# Designing a minibinder for a bacterial PASTA domain-containing protein

How can one small protein complement exposed backbone, nonpolar side chains and scattered charges all at once? That is the problem posed by this site on a PASTA domain-containing protein from Microbaculum marinum, where a helical surface lies beside a strand.

The target sequence is: MPIRSTGIVLATLAGVTIPMCNASAALAPEYDRARQFAAVAEDGDVAAALADHGLIDRIEWMEDLTYKVWSQNCFVLVTLAPVPPKDGMVGATDYDPAPGTVECE

The starting 75-residue minibinder is: NPLSEEELAALRRIGINLEGGELIRTIDFKEPPPSEEELERLAERYREEGERYRRALARFFAVVRRQQEAWRRRQ

The predicted pose of the binder on its target:
Amino acid sequence: MPIRSTGIVLATLAGVTIPMCNASAALAPEYDRARQFAAVAEDGDVAAALADHGLIDRIEWMEDLTYKVWSQNCFVLVTLAPVPPKDGMVGATDYDPAPGTVECE
Amino acid sequence: NPLSEEELAALRRIGINLEGGELIRTIDFKEPPPSEEELERLAERYREEGERYRRALARFFAVVRRQQEAWRRRQ
């Protein structure tokens, strides 16, 4: 993924619509999205919710902080709760996934 | 500077589909998962300006690979 496209999108949003004072805390949207997918994929509760239905085979972004996770014909909606870094720690916002009810089609 | 069709095809081949520019919309967990070599080729191709993004994807697929292997061993 070239940073050129990422930088253009971030610069447009950050420079036009968002105050500049918090630039050091903001992540590129593409990077933050990739981190959210990783959090969903590695979460033990999400894996446990689908364990009886096989391997996770697809993760789809639905809307802000909301993902649909599939195993074959079954899915669970997963919401992410933002978790600020703990006292004295440096880093971007972490995410705590919470799987909902499994539904099969 | 949008991604080329070649770049988009390479991402789709490993299961990554974008929407709205370069935002990941879906990831398909293909079996077998992408090899370390394939992830390195993507990293090298975009290393100048996409390195952090590519590293996040490499970490993502490393996690997926470990989980799939653990699940398979239980079957």

All structures here are computed rather than measured, and whether binding rises, falls or holds steady is likewise judged computationally. The binder pairs its second strand with the target's strand and lays its third helix across the helical surface. Each variant is built from, and compared with, the working design, the best so far. Substitutions are always in the binder, and the partners they touch are the target's.

## The paired strand and its neighboring helix

What do N1Y, I27W, E31I and E49D do together? Of the original residues, only Ile27 has steady contacts, touching target Phe37 and pairing backbones with Ile59. The variant ranks far worse. Trp27 keeps the pairing but loses Phe37, and the binder shifts. The indole may be too bulky, though it is not tested alone.

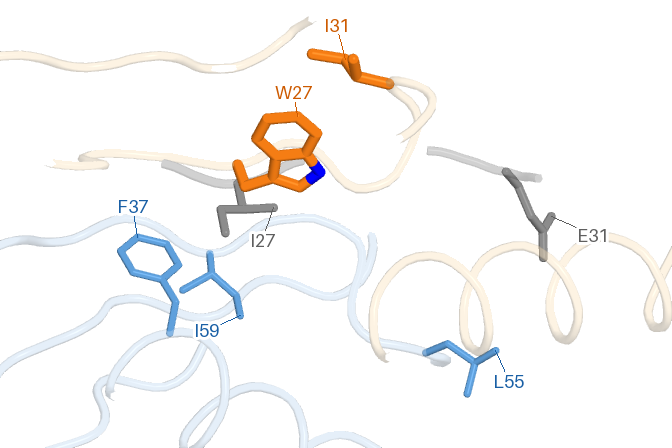
I27W and E31I with target Phe37, Leu55 and Ile59; close-ups show old side chains in gray, new ones in orange and target residues in blue. Throughout, dashed lines are the polar contacts of just the one model drawn; the text goes by what most predictions agree on, which may be fewer bonds.

How do I24V, F29V, A56M and F60I fare? Ile24 hydrogen-bonds through its backbone to target Arg33 and touches Ala34 and Phe37. Phe29 meets Ile56, Asp57 and Ile59, while Ala56 meets Tyr31 and Phe60 meets Ala38. The calculation favors this variant, which becomes the working design. In a shifted pose, Val24 retains Arg33 and Phe37, Val29 retains only Asp57, Met56 reaches Glu30, and Ile60 touches Ala34. Three smaller side chains may let the helix settle differently, but the credit is shared.

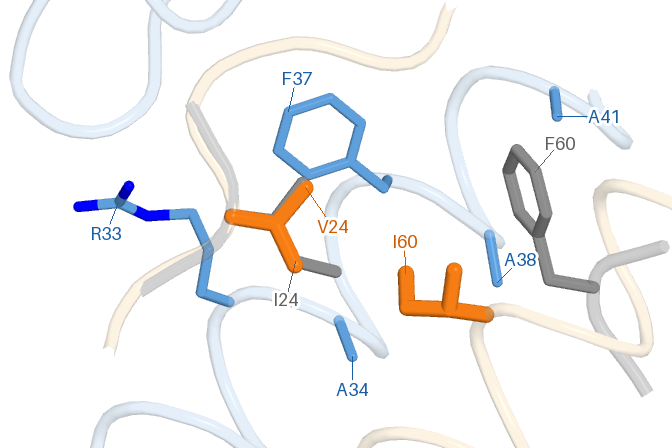
I24V and F60I with target Arg33, Ala34, Phe37, Ala38 and Ala41.

What about E22T, V24D, I27M and R52K? Glu22 grazes target Glu30, Val24 and Ile27 both touch Phe37, and Arg52 forms a salt bridge with Glu30. Binding is predicted to diminish sharply, and no reliable pose emerges. Placing aspartate's charge against an aromatic face is one plausible cost.

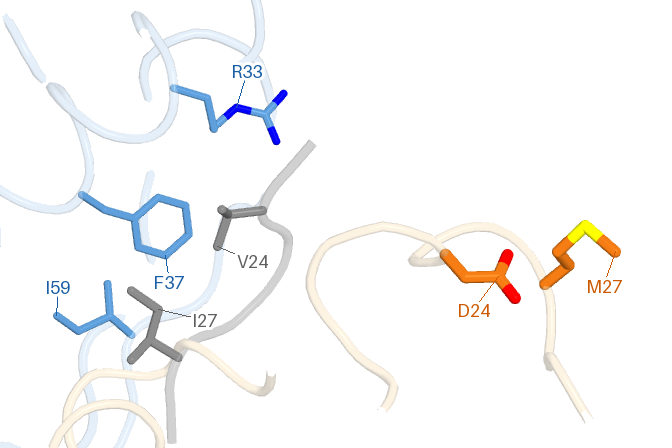
I27M and V24D, overlaid on the earlier pose, with target Arg33, Phe37 and Ile59.

What does one extra methylene do in V63I? Val63 rests against target Ala38 and Ala41. The variant is strongly disfavored by the calculation. Ile63 keeps both and adds Glu42, but the pose moves and binder Asp28 loses its salt bridge to Arg58. Extra bulk here probably displaces the binder.

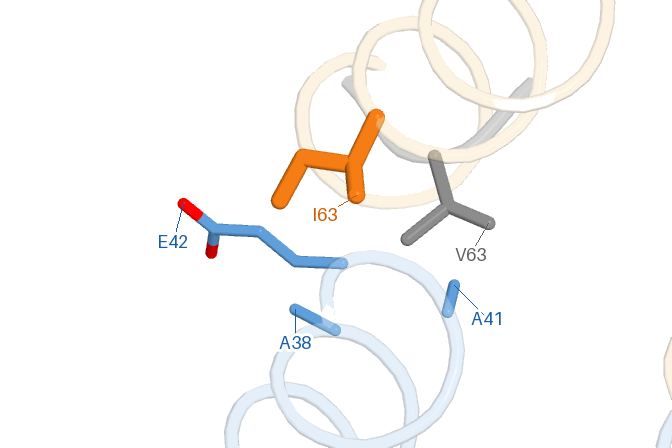
V63I with target Ala38, Ala41 and Glu42.

How does the interface respond to T26I, M56L, R59Y and R66A? Thr26 touches target Glu60, Met56 touches Glu30, Arg59 spans Ala34, Arg35 and Ala38, and Arg66 meets Glu42. This variant ranks much worse and cannot be placed with confidence. Removing two arginines may sacrifice both flexible packing and attraction to an acidic target.

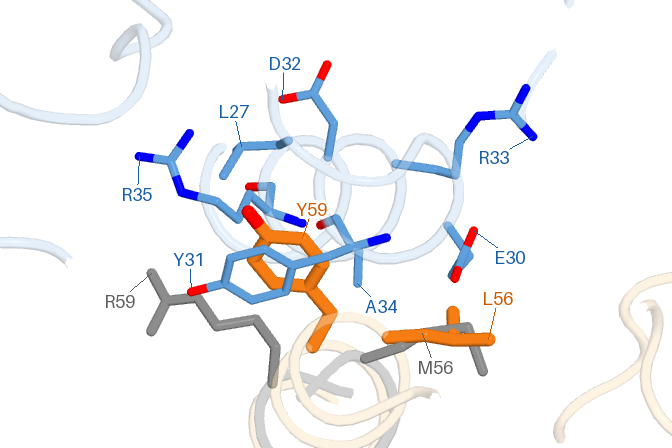
R59Y and M56L, overlaid on the earlier pose, with target Leu27 and the stretch from Glu30 to Arg35.

## Around the target's Glu30, Tyr31 and Phe37

What follows from E22R, L23H, R52H and V63Y? Glu22 skims target Glu30, Leu23 covers Pro29, Glu30 and Arg33, Arg52 bridges to Glu30, and Val63 touches Ala38 and Ala41. The combination is predicted to impair binding. Arg22 gains a salt bridge to Glu30 and His23 keeps leucine's partners, but His52 trades its bridge for Tyr31 and Tyr63 touches only Ala41. The new ion pair apparently cannot offset the other changes.

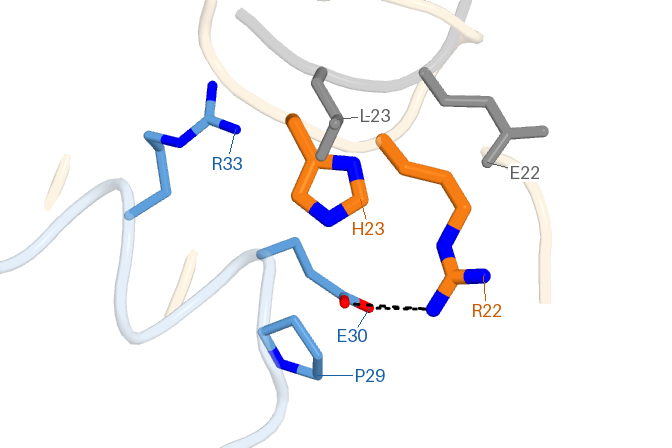
L23H and E22R with target Pro29, Glu30 and Arg33.

Where do E22N, V24M, I27M and R55Y lead? Glu22 lies at the edge of target Glu30, Val24 and Ile27 share Phe37, and Arg55 touches Tyr31. Predicted binding is far worse, with no dependable pose. Methionine lacks the beta branching of valine and isoleucine, which may help hold this strand in shape.

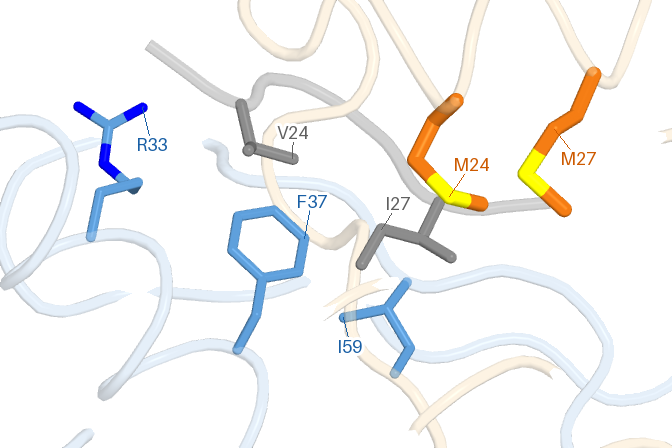
I27M and V24M, overlaid on the earlier pose, with target Arg33, Phe37 and Ile59.

What is the effect of I27R, R55D, M56K and R74Y? The original residues touch target Phe37, Tyr31, Glu30 and Leu55, respectively. The calculation heavily disfavors the set and leaves its placement uncertain. Charges replacing nonpolar Ile27 and Met56 could be costly to shield from water.

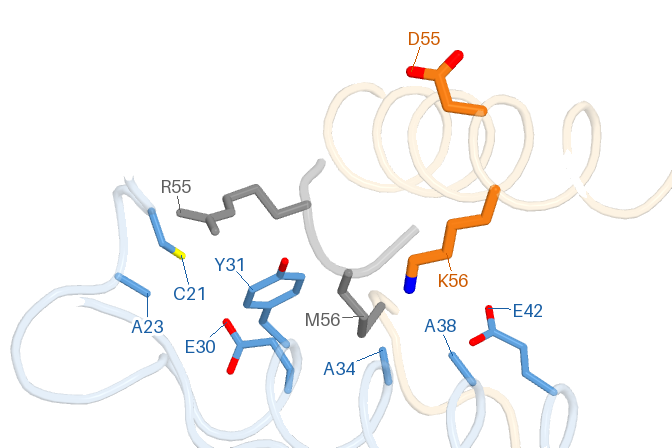
M56K and R55D, overlaid on the earlier pose, with nearby target residues including Glu30, Tyr31 and Ala34.

## Along the binder's helix

Does Q67K matter, when Gln67 only brushes target Ile56? It is predicted to diminish binding greatly. Lys67 finds no steady partner, the binder moves, and both the Asp28 salt bridge to target Arg58 and one Arg25 hydrogen bond to target Trp61 disappear. Neutral glutamine may fit where a charge does not, though its slight contact hardly explains so large an effect.

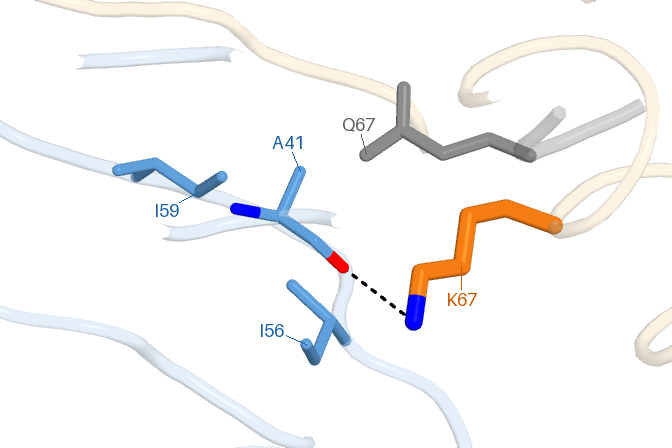
Q67K with target Ala41, Ile56 and Ile59.

How do R25E, R55H, I60E and A70I compare? Arg25 lies against target Trp61 and hydrogen-bonds to its backbone, Arg55 touches Tyr31, Ile60 touches Ala34, and Ala70 grazes Leu55. The variant ranks far worse. Glu25 keeps the backbone pairing and packing but loses the additional hydrogen bond, His55 and Ile70 lack steady partners, and binder Glu60 meets Arg35 in an altered pose. A carboxylate is probably a poor replacement for nonpolar contact with Ala34.

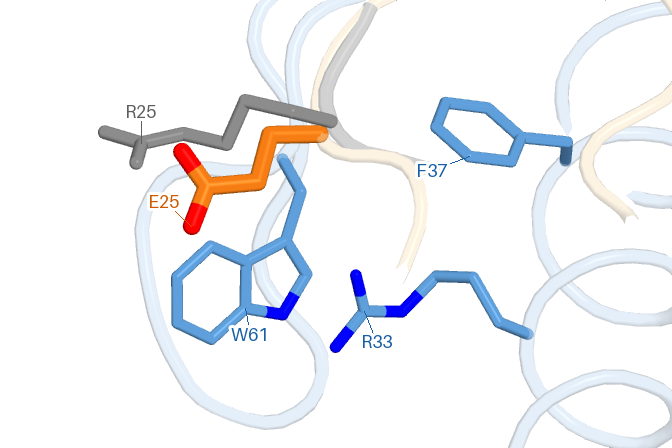
R25E with target Arg33, Phe37 and Trp61.

What happens with L23V, R52V, R55S and R66H? Leu23 covers target Pro29, Glu30 and Arg33, while the arginines meet Glu30, Tyr31 and Glu42 in turn. Predicted binding drops steeply, and no convincing pose is found. All four replacements are shorter and may fail to reach their partners.

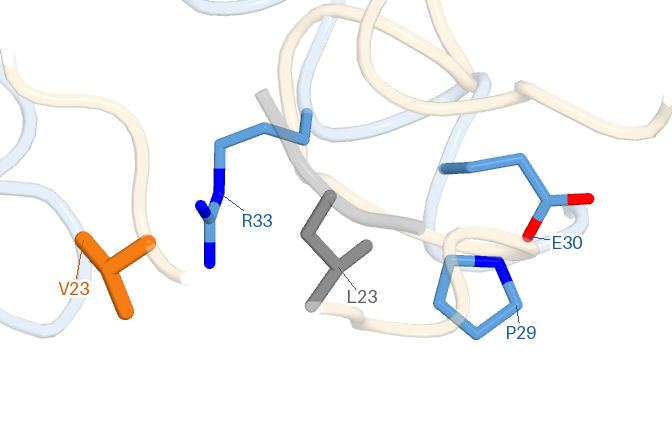
L23V, overlaid on the earlier pose, with target Pro29, Glu30 and Arg33.

Does moving a branch point, as in I60L, change anything? Ile60 touches target Ala34. The substitution is predicted to boost binding and joins the working design. Leu60 keeps Ala34, while binder Met56 gains Ala34 and Arg59 gains Tyr31. Leucine generally suits helices better than isoleucine and may seat this one more snugly.

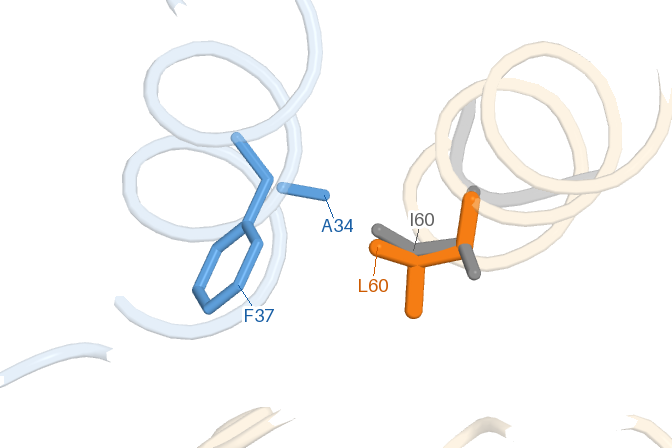
I60L with target Ala34 and Phe37.

## The ends of the binder's strand

What does restoring phenylalanine with V29F do? Val29 touches target Asp57 and pairs with its backbone. The variant is predicted to bind much worse. Phe29 regains Ile56 and Ile59, but the binder shifts and its Asp28 and Arg52 lose packing against Arg58 and Glu30, respectively. In this setting, the ring seems to gain local contact at the expense of overall fit.

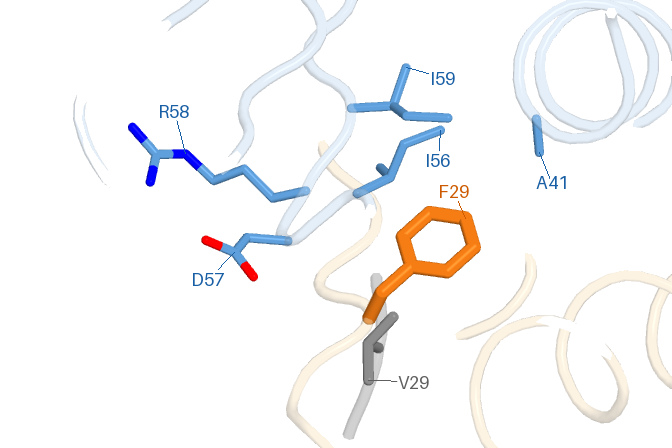
V29F, with the old binder overlaid on the new pose, beside target Ala41 and Ile56 through Ile59.

How do L23I and T26S perform? Leu23 covers target Pro29, Glu30 and Arg33, and Thr26 lightly touches Phe37, Ile59 and Glu60. The pair ranks far worse, without a trustworthy pose. Losing threonine's strand-favoring branch could contribute, but the two effects cannot be separated.

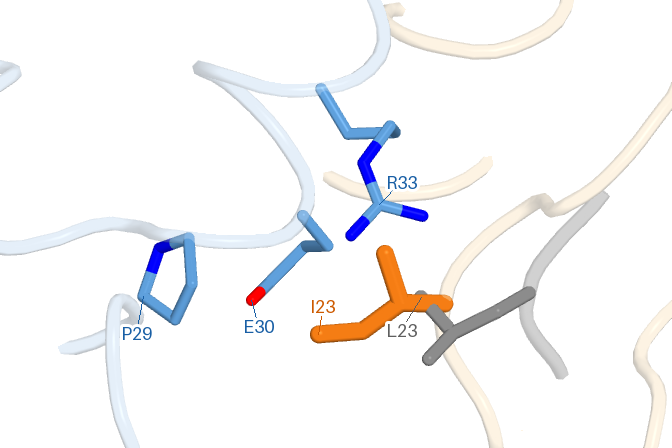
L23I with target Pro29, Glu30 and Arg33.

And L23I with V29F? Leu23 again starts against target Pro29, Glu30 and Arg33, and Val29 against Asp57. This pair is predicted to improve binding, and both substitutions are carried forward. Ile23 gives up Pro29, Phe29 adds Ile56 and Ile59, and binder Glu22 no longer sits close to the like-charged Glu30. Since V29F alone is disfavored, Ile23 makes the difference, perhaps by letting the strand accommodate the ring at its other end.

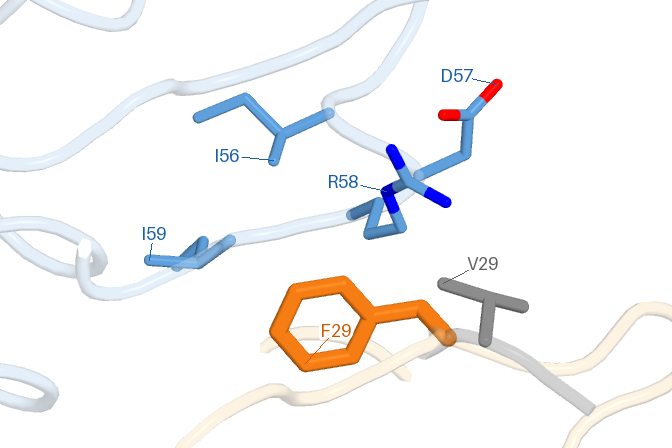
V29F with target Ile56, Asp57, Arg58 and Ile59.

## The margins of the interface

What comes of R52A and W71Y? Arg52 forms a salt bridge with target Glu30, and Trp71 rests on Leu55. The variant is strongly disfavored by the calculation. Tyr71 retains Leu55, but Ala52 meets Tyr31 instead, and the helix's contacts rearrange. The missing salt bridge is the likelier cause, although it is not isolated.

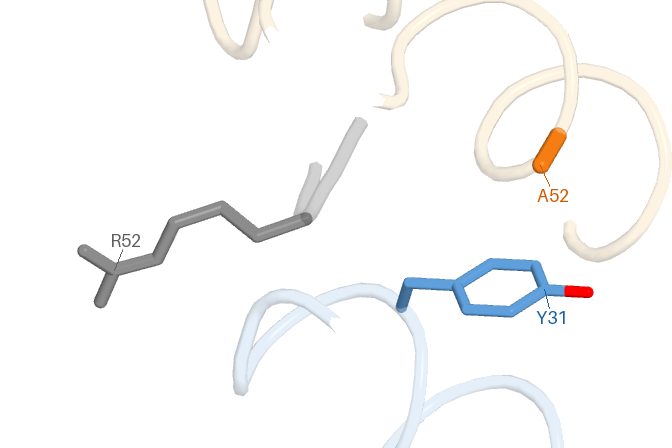
R52A, with the old binder overlaid on the new pose, beside target Tyr31.

How are D28E and F29V received? Asp28 touches target Arg58, and Phe29 spans Ile56, Asp57 and Ile59. Together the substitutions are predicted to impair binding severely. Glu28 still meets Arg58, but Val29 keeps only Asp57 and the pose changes. With Ile23 present, the ring's nonpolar contacts may matter more, though the longer acid could also be responsible.

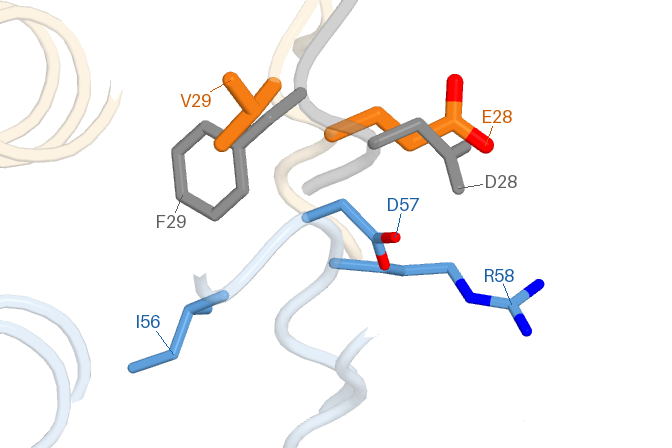
F29V and D28E, with the old binder overlaid on the new pose, beside target Ile56, Asp57 and Arg58.

What results from E22V, R25K, D28E and F29P? Glu22 grazes target Glu30, Asp28 touches Arg58, and Arg25 and Phe29 pair backbones with Trp61 and Asp57, respectively. The variant ranks much worse, and its pose is unresolved. Proline has no backbone NH and may disrupt the pairing with Asp57.

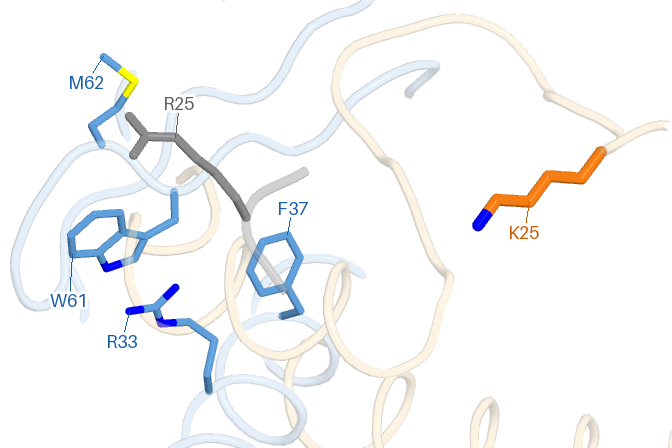
R25K, overlaid on the earlier pose, with target Arg33, Phe37, Trp61 and Met62.

## What the target asks of a binder

The best design overall carries L23I, I24V, A56M and F60L, with Phe29 restored. It ranks far better than the start, and its interface is predicted with confidence.

Its sequence is: NPLSEEELAALRRIGINLEGGEIVRTIDFKEPPPSEEELERLAERYREEGERYRRMLARLFAVVRRQQEAWRRRQ

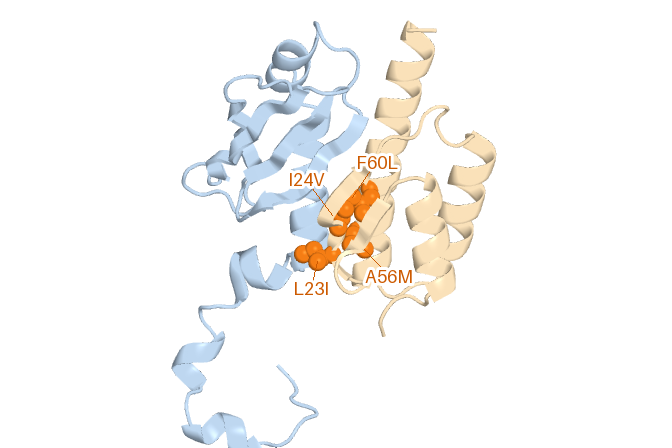
The final complex, with the target in pale blue, the binder in pale orange and side chains that differ from the start as orange spheres.

The predictions favor a binder strand whose residues 25, 27 and 29 pair with the backbones of target Trp61, Ile59 and Asp57. Branched, nonpolar Val24 and Ile27 cover target Phe37. Phe29 adds nonpolar contact, but is favored over valine only alongside Ile23.

On the binder's helix, they favor leucine at 60 against target Ala34, compact valine at 63 against Ala38, and neutral Gln67, which now hydrogen-bonds to the backbone of target Ile56. Arg52 and Met56 meet target Glu30, the binder's Arg55, Arg59 and Arg66 line the helical surface, and Trp71 and Arg74 cover target Leu55, although none of these is tested alone.

The clearest things to avoid are extra bulk at 63 and lysine at 67. Grouped substitutions also caution against charges at 24, 27 or 60, proline at 29, and removing the helix's arginines. An added contact is favored only when the rest of the interface can accommodate it.